Researcher: The target is a CheY-like response regulator from Alphaproteobacteria.

Target sequence: MDDTALAAQTVLIVEDDYYLAFDTADALRDAGAGILGPFPTEEKAMDAIRLGRPSAAVLDINLGNGPSFRLARLLKERGVPFLFLTGYDEEVIPSDLNDALRLQKPIAPREIVASLAWRRQGSA

Starting minibinder: SPKMTPEEVRERFLEILNDVEERLEKVGNKALVEVVKRMKKHIEDGEFLSEVISYFLNMLENKDREEVLKAFGGDEKKLDEIIKKVEELLEQLQ

Predicted structure:
């Protein structure tokens, strides 16, 4: 994997599955990114972004207390690109967020890295 | 009031992880034992300490509370005492 693909990026991770969260953090760090998190809840992530500034985000829709889109809307307002991790069944994503990239679980962390790296190239 | 160093927090957290791991082993919850073992490995060098503590707290309070409670013999008061100790450790890293 290219160890500079995500250089100068700080990626927010919100995912309550311990293995996926930390495997993703490790893969993103191996690609050159800084990590904000990982966080198991939207609330922890909201607290952190008051002090930190992510340049991209990976957001699981299916956190333990049901889907919430407050963080995604805040990131969109701030112009921070993000992608959703979705479960096996299609989840209902609000129409104002429907253009965000979706990656369906199960997902390998290297696929998450590749998706963020592709998005970075496209926005340059 | 004296603040704990990150290393002191890690050592105290490890003691809690070991206690909960042992309880989970005694009730035969292999899946959560493996999660706790992974957490112990992640904090060996101090990286992600506050994040691992946050995931452990979420495991005890929310995601896996019912299964953890079985490992505590259904003693909600004892589990809540452990949760408070973990919350205090996380606060030390602010």

Modeller: Every structure and outcome here is computed, and none comes from a measurement.

Researcher: The first substitution in the binder is glutamate 51 to phenylalanine, in helix 3. The glutamate rests against the target's Gly37 and Pro38. Does this variant outperform the starting design at binding?

Modeller: No, it is predicted to underperform. The ring keeps the target's Gly37 but trades Pro38 for Phe39, and may be too rigid for this loop. The starting design remains the incumbent, the best so far and the basis for each variant until something beats it.

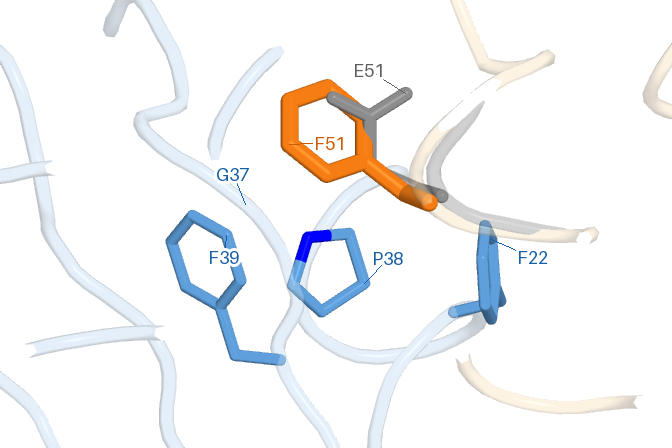
Glutamate 51 to phenylalanine, with the old side chain gray, the new one orange, and target Phe22, Gly37, Pro38 and Phe39 blue. Here and below, any dashes link polar atoms that lie close in one sampled model; a bond that most other predictions lack is treated as absent in the text.

Researcher: Tyr55, in binder helix 3, hydrogen-bonds to the target's backbone at Glu15 and Phe39 and touches its Asp16, Tyr18, Ala21, Phe22 and Pro38 through Pro40. Does tyrosine 55 to serine tighten or loosen the modelled complex?

Modeller: Neither; it is about as tight, so tyrosine stays. Serine reaches only target Tyr18, while binder Glu51 picks up target Phe22. The contacts don't explain why losing so much costs so little.

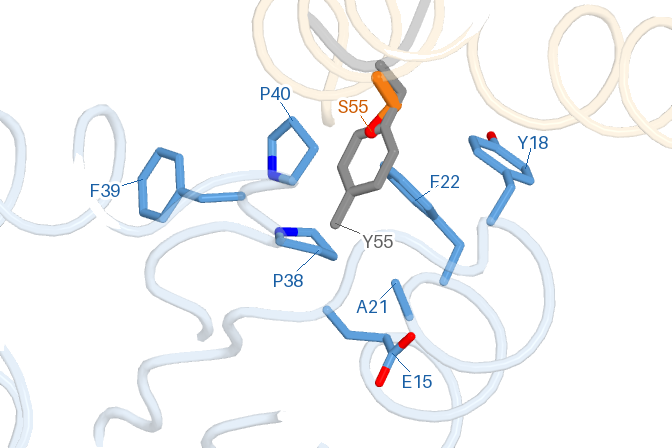
Tyrosine 55 to serine, with target Glu15, Tyr18, Phe22 and Pro38 through Pro40.

Researcher: Glu47, in a binder loop, forms a salt bridge with target Arg29. Does the glutamate 47 to glutamine variant hold on more tightly?

Modeller: Seemingly not; its predicted grip stays similar, and the incumbent stands. Glutamine only grazes Arg29, and binder Glu51 gains target Phe22. The bridge may be worth little, as is common where water competes for the charges.

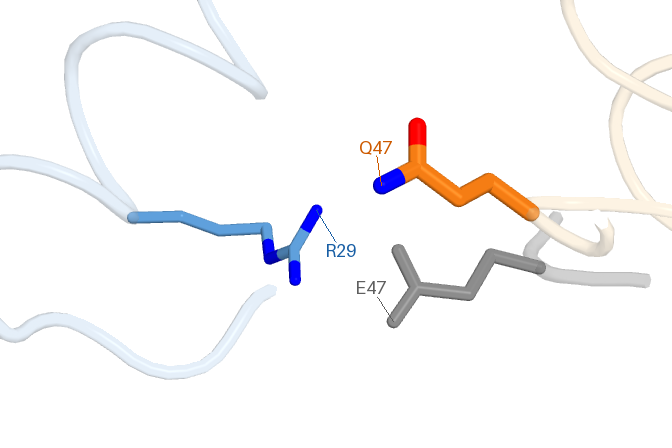
Glutamate 47 to glutamine, beside target Arg29.

Researcher: Met39, in binder helix 2, lies against target Tyr18. Briefly, what does methionine 39 to isoleucine do to binding?

Modeller: It impairs it, in the prediction. Isoleucine still meets Tyr18, but binder His42 stops packing against that ring, and binder Glu51 leaves target Gly37. Branching near the backbone may disturb the neighbours' fit.

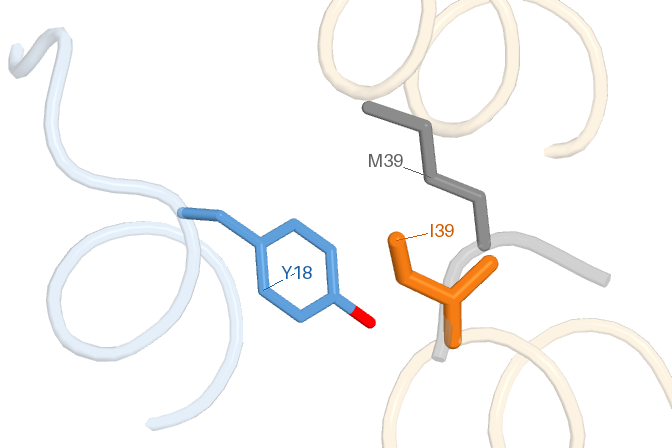
Methionine 39 to isoleucine, beside target Tyr18.

Researcher: At that same contact with target Tyr18, does methionine 39 to valine make a tighter or a looser binder than the incumbent?

Modeller: Looser, as modelled. Valine also touches Tyr18, and binder His42 again loses its packing there, though binder Tyr55 adds packing against target Glu15. A short, branched side chain seems a poor substitute for flexible methionine.

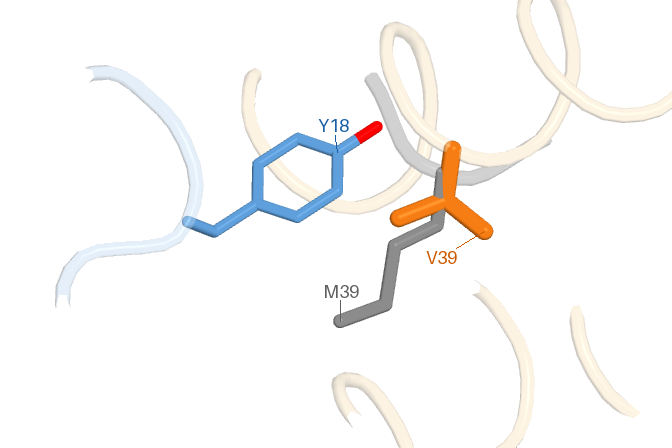
Methionine 39 to valine, beside target Tyr18.

Researcher: How would binding shift with tyrosine 55 to leucine, replacing the binder ring that bonds to the target's backbone at Glu15 and Phe39?

Modeller: It would be expected to weaken. Leucine keeps the target's Tyr18, Phe22, Pro38 and Pro40 but loses those hydrogen bonds, and a new one from binder His42 to target Asp26 doesn't compensate. Since serine is tolerated, the trouble may be a purely nonpolar, branched group beside polar backbone.

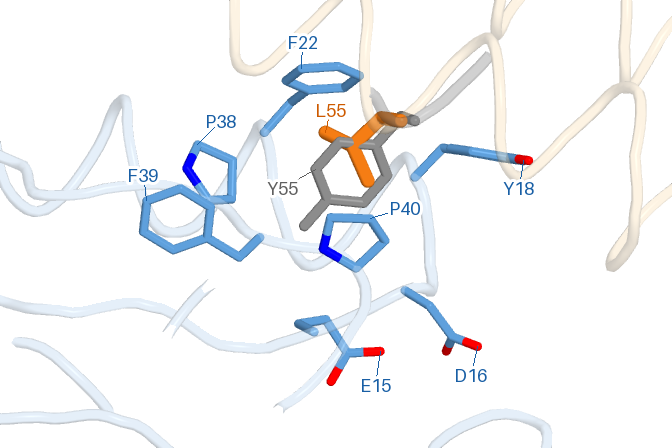
Tyrosine 55 to leucine, with target Glu15, Asp16, Tyr18, Phe22 and Pro38 through Pro40.

Researcher: Phe72, in binder helix 3, has no lasting contact with the target. Does the phenylalanine 72 to tyrosine variant outperform the incumbent?

Modeller: No, they are predicted to perform alike. Tyrosine also stays clear of the target, so its hydroxyl presumably has nothing to offer the interface. The substitution isn't kept.

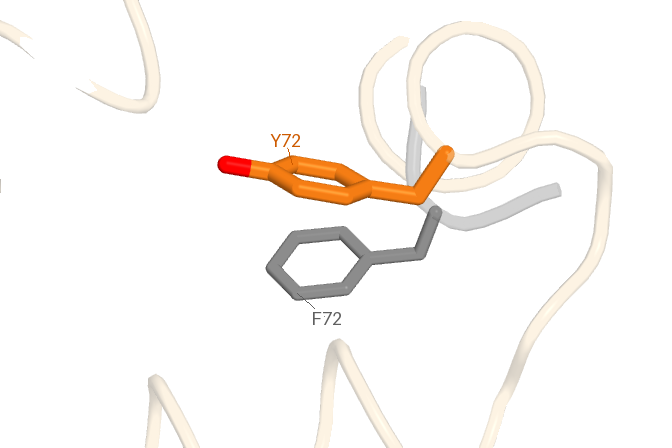
Phenylalanine 72 to tyrosine, with no target residue near enough to draw.

Researcher: Methionine 39 to glycine removes a binder side chain that leans on target Tyr18. Does that tighten or loosen the complex?

Modeller: It loosens the modelled complex. Glycine makes no stable contact with the target, although binder Glu51 gains target Phe22. Lost packing and glycine's tendency to destabilize helices could both contribute.

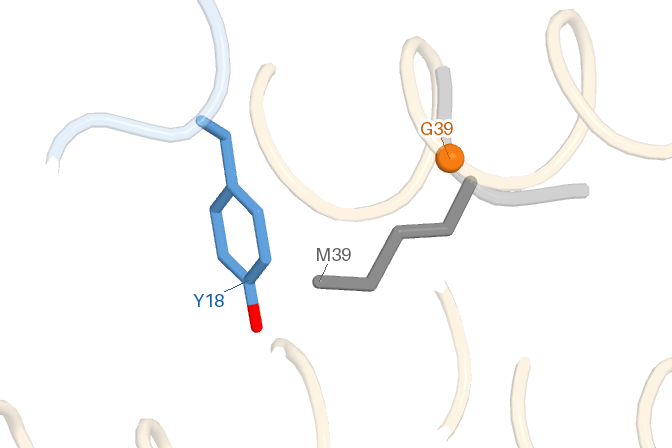
Methionine 39 to glycine, near target Tyr18.

Researcher: Binder Tyr55 sits among the target's Asp16, Tyr18, Phe22 and Pro38. Does the tyrosine 55 to glutamate variant hold on more tightly?

Modeller: Seemingly not; its predicted grip loosens greatly. No reliable bound arrangement emerges, so there are no new contacts to describe. A plausible cause is the cost of burying a negative charge among rings, close to the target's acidic Glu15 and Asp16.

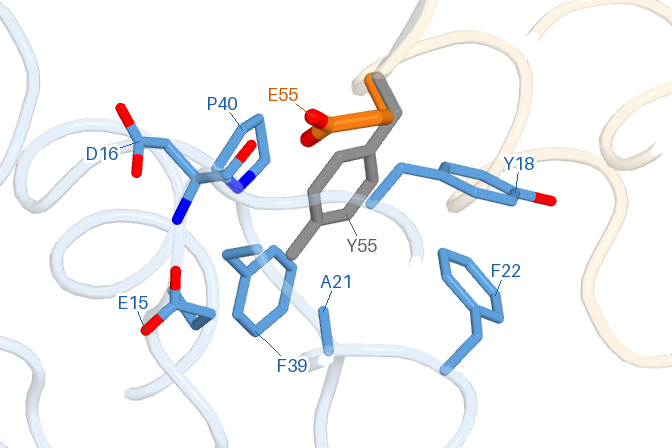
Tyrosine 55 to glutamate, laid onto the earlier design's pose, with target residues including Glu15, Asp16, Tyr18 and Phe22.

Researcher: Back to binder Glu51, against target Gly37 and Pro38. In brief, how does glutamate 51 to methionine affect binding?

Modeller: It has no appreciable predicted effect, so glutamate stays. Methionine touches only Gly37, binder Glu47 loses its bridge to target Arg29, and binder Phe48 leaves target Pro38. A long, flexible chain may matter more at position 51 than charge.

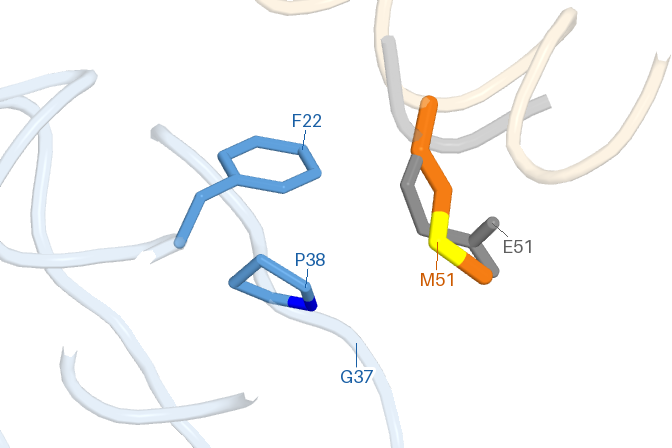
Glutamate 51 to methionine, with target Phe22, Gly37 and Pro38.

Researcher: Lys63, in binder helix 3, makes a salt bridge with target Asp16. Is the lysine 63 to glutamate variant tighter or looser than the incumbent?

Modeller: Looser, by prediction. Glutamate finds no steady partner on the target. Reversing the charge removes an attraction and probably adds repulsion from the target's acidic run of Glu15, Asp16 and Asp17; this variant can't separate those effects.

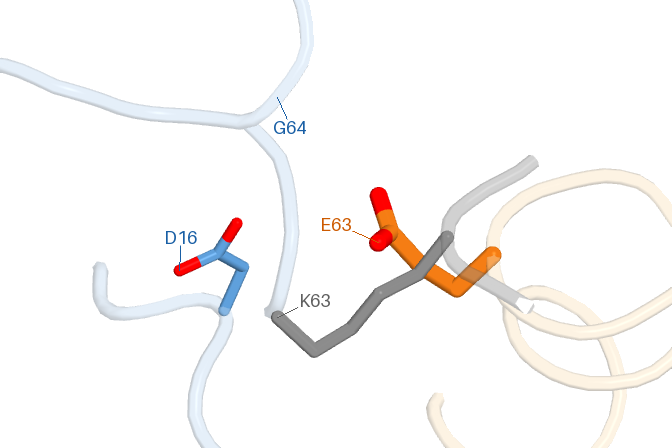
Lysine 63 to glutamate, with target Asp16 and Gly64.

Researcher: Consider tyrosine 55 to histidine, again replacing the binder ring that spans target Tyr18, Phe22 and the backbone of Glu15 and Phe39. Does the modelled complex tighten or loosen?

Modeller: It tightens, and this variant becomes the incumbent. Histidine keeps the hydrogen bond to the target's Glu15 backbone and nestles against its Tyr18, Phe22 and Pro38 through Pro40, giving up Asp16, Ala21 and the bond to Phe39. Binder Glu51 gains target Phe22, while binder Val35 loses target Tyr19.

A compact polar ring may fit more comfortably than tyrosine, offering packing that serine lacks and hydrogen bonding that leucine lacks, without glutamate's negative charge.

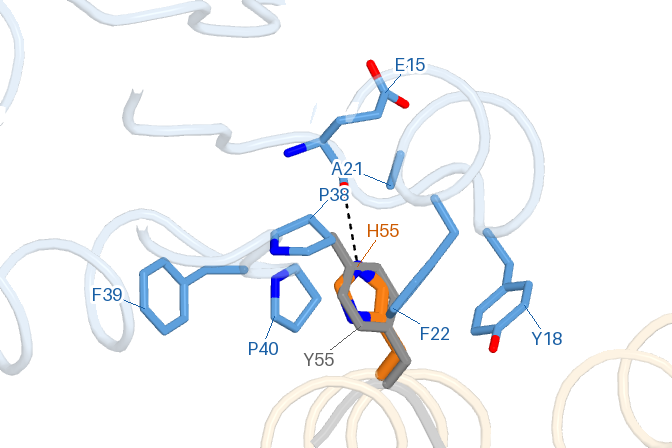
Tyrosine 55 to histidine, with target Glu15, Tyr18, Phe22 and Pro38 through Pro40.

Researcher: With His55 in place, binder Glu51 touches target Phe22, Gly37 and Pro38. Does glutamate 51 to phenylalanine give a firmer hold in this setting?

Modeller: Seemingly not; the computed grip loosens. The ring keeps target Phe22 and Gly37 but again swaps Pro38 for Phe39, and binder Phe48 loses target Ile35. The repeat suggests a poor fit whichever of the two rings occupies binder position 55.

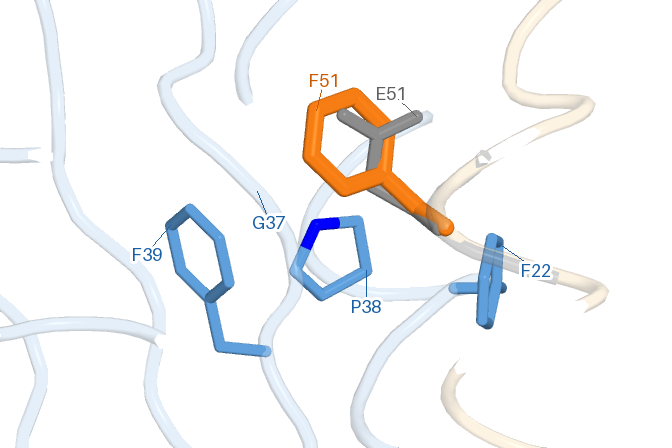
Glutamate 51 to phenylalanine, with target Phe22, Gly37, Pro38 and Phe39.

Researcher: Asn58, in binder helix 3, rests on target Pro40. Briefly, asparagine 58 to histidine and binding?

Modeller: No real change is predicted, and it isn't carried forward. Histidine also rests on Pro40. Binder Lys63 gains a salt bridge to target Asp16, which the current incumbent lacks, while binder Ser54 loses contact with Pro40. Those shifts may offset each other.

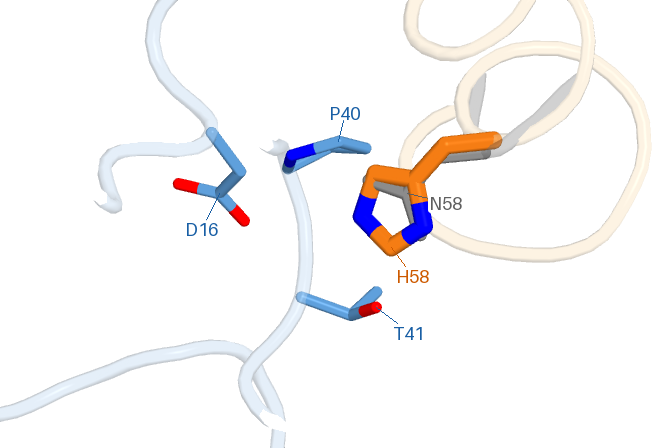
Asparagine 58 to histidine, with target Asp16, Pro40 and Thr41.

Researcher: Phe48, in the binder loop, contacts target Phe22, Ala25, Arg29, Ile35 and Pro38. Is the phenylalanine 48 to lysine variant tighter or looser?

Modeller: Neither; predicted affinity roughly matches the incumbent's, so phenylalanine stays. Lysine makes no lasting target contact, and binder Glu51 loses target Phe22 and Pro38. Binder Val35 regains target Tyr19, while binder Glu47 settles against target Phe22, near the like-charged Asp26. The loop may rearrange to compensate, but the contacts don't clearly explain the tolerance.

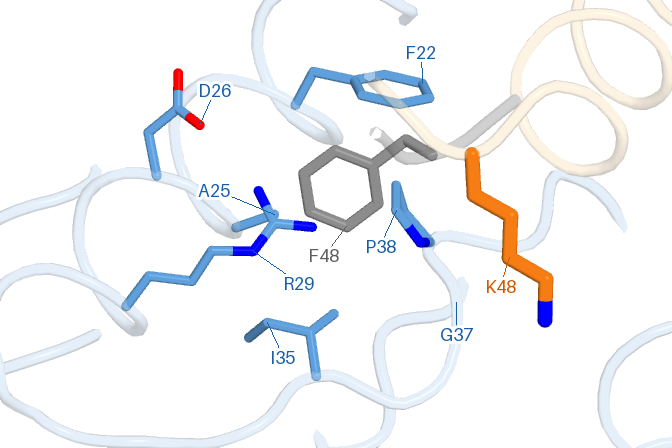
Phenylalanine 48 to lysine, with target residues including Phe22, Asp26, Arg29, Ile35 and Pro38.

Researcher: His42, in binder helix 2, hydrogen-bonds to target Tyr18 and touches both it and Phe22. How would binding shift with histidine 42 to aspartate?

Modeller: It would probably strengthen, according to the model, and this becomes the incumbent, with His55 retained. Aspartate keeps the bond and packing with Tyr18 but leaves Phe22. Binder Arg38 gains a salt bridge to target Asp26, and binder Val35 and Val52 gain target Tyr19 and Tyr18, respectively. Binder Phe48 loses target Ala25, and binder Glu51 loses target Phe22.

A small carboxylate is a good acceptor for a tyrosine hydroxyl, and it may also leave room for its neighbours to settle closer.

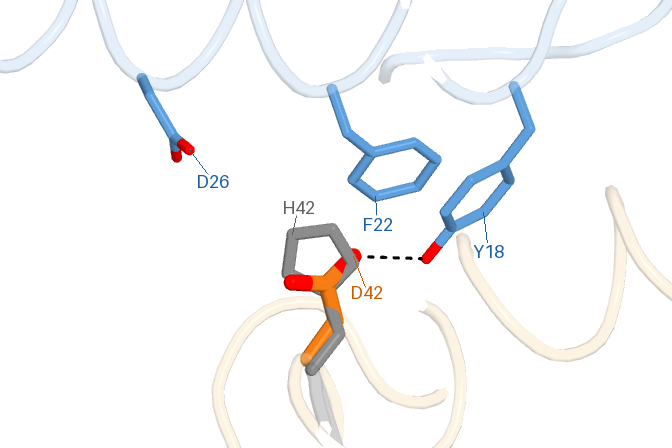
Histidine 42 to aspartate, with target Tyr18, Phe22 and Asp26.

Researcher: In this incumbent, binder Glu51 lies against target Gly37 and Pro38. Does the glutamate 51 to aspartate variant outperform it?

Modeller: No, it underperforms in the prediction. Aspartate only brushes target Phe22 and Gly37 through Phe39. Binder Phe48 loses target Phe22, Arg29 and Pro38, while binder Glu47 moves against Phe22 and near the target's negative Asp26. The charge is unchanged, so shorter reach is a likely cause.

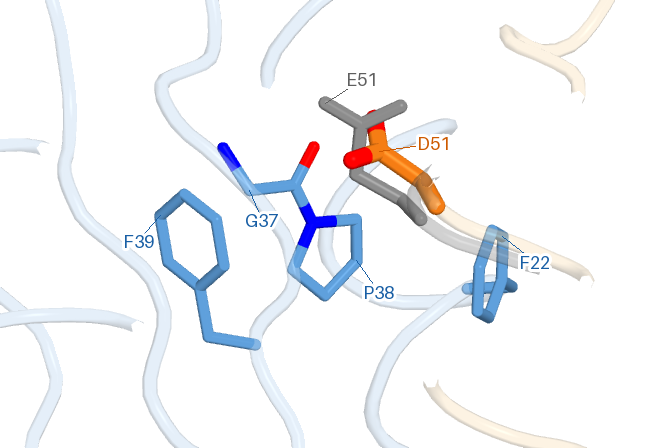
Glutamate 51 to aspartate, with target Phe22, Gly37, Pro38 and Phe39.

Researcher: Binder Met39 still leans on target Tyr18. Does methionine 39 to tryptophan tighten or loosen the modelled complex?

Modeller: It loosens it. Tryptophan reaches target Tyr18 and Phe22, and the binder's Phe48, Glu51 and Met59 gain the target's Ala25, Phe22 and Tyr18, respectively. But Tyr18 loses its hydrogen bond to binder Asp42 and its packing with binder Arg38 and Val52. The bulky ring probably disrupts interactions worth more than those it adds.

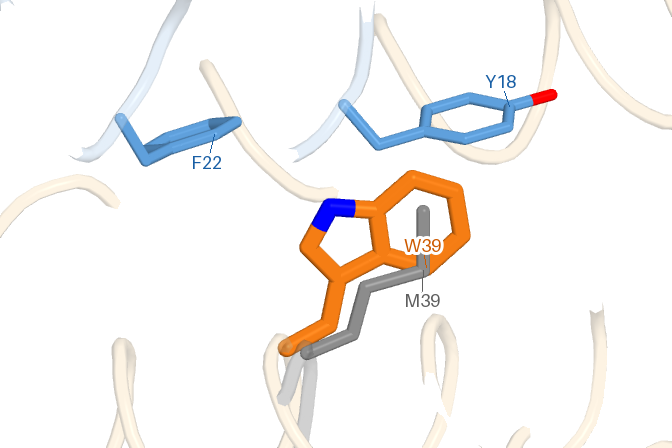
Methionine 39 to tryptophan, with target Tyr18 and Phe22.

Researcher: Which design is best overall?

Modeller: The one carrying tyrosine 55 to histidine and histidine 42 to aspartate: SPKMTPEEVRERFLEILNDVEERLEKVGNKALVEVVKRMKKDIEDGEFLSEVISHFLNMLENKDREEVLKAFGGDEKKLDEIIKKVEELLEQLQ

It is predicted to bind far better than the start, with a confidently modelled interface. In this complex, binder His55 hydrogen-bonds to the target's backbone at Pro38 rather than Glu15, and binder Lys63 touches target Asp16 without a salt bridge.

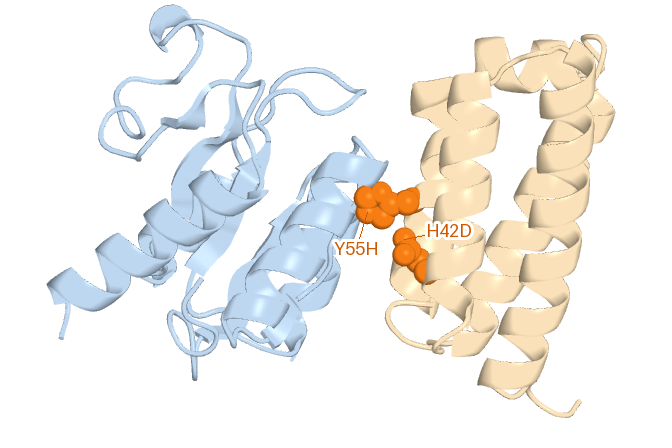
The final complex, with the target pale blue, the binder pale orange, and the substituted binder side chains Asp42 and His55 as orange spheres.

Researcher: What does this target want from a binder?

Modeller: The predictions favor a close fit around the target's Tyr18 and Phe22 and its loop from Gly37 to Pro40. At binder position 55 they favor histidine, a compact polar ring that can bond to backbone. At 42 they favor aspartate, bonded to target Tyr18. Position 39 does best with flexible methionine, and 51 with a long, unbranched chain such as glutamate or methionine.

Around that core, binder Arg38 pairs with target Asp23 and Asp26, and binder Val35 and Val52 add packing, though none of these is varied. Binder positions 47, 48 and 58 each tolerate the substitution tried, so a residue with many contacts need not be essential.

The predictions argue against leucine and especially glutamate at binder position 55, and against a negative charge at 63, where lysine faces the target's acidic loop. They also disfavor phenylalanine or aspartate at 51, and glycine, branched side chains or tryptophan at 39.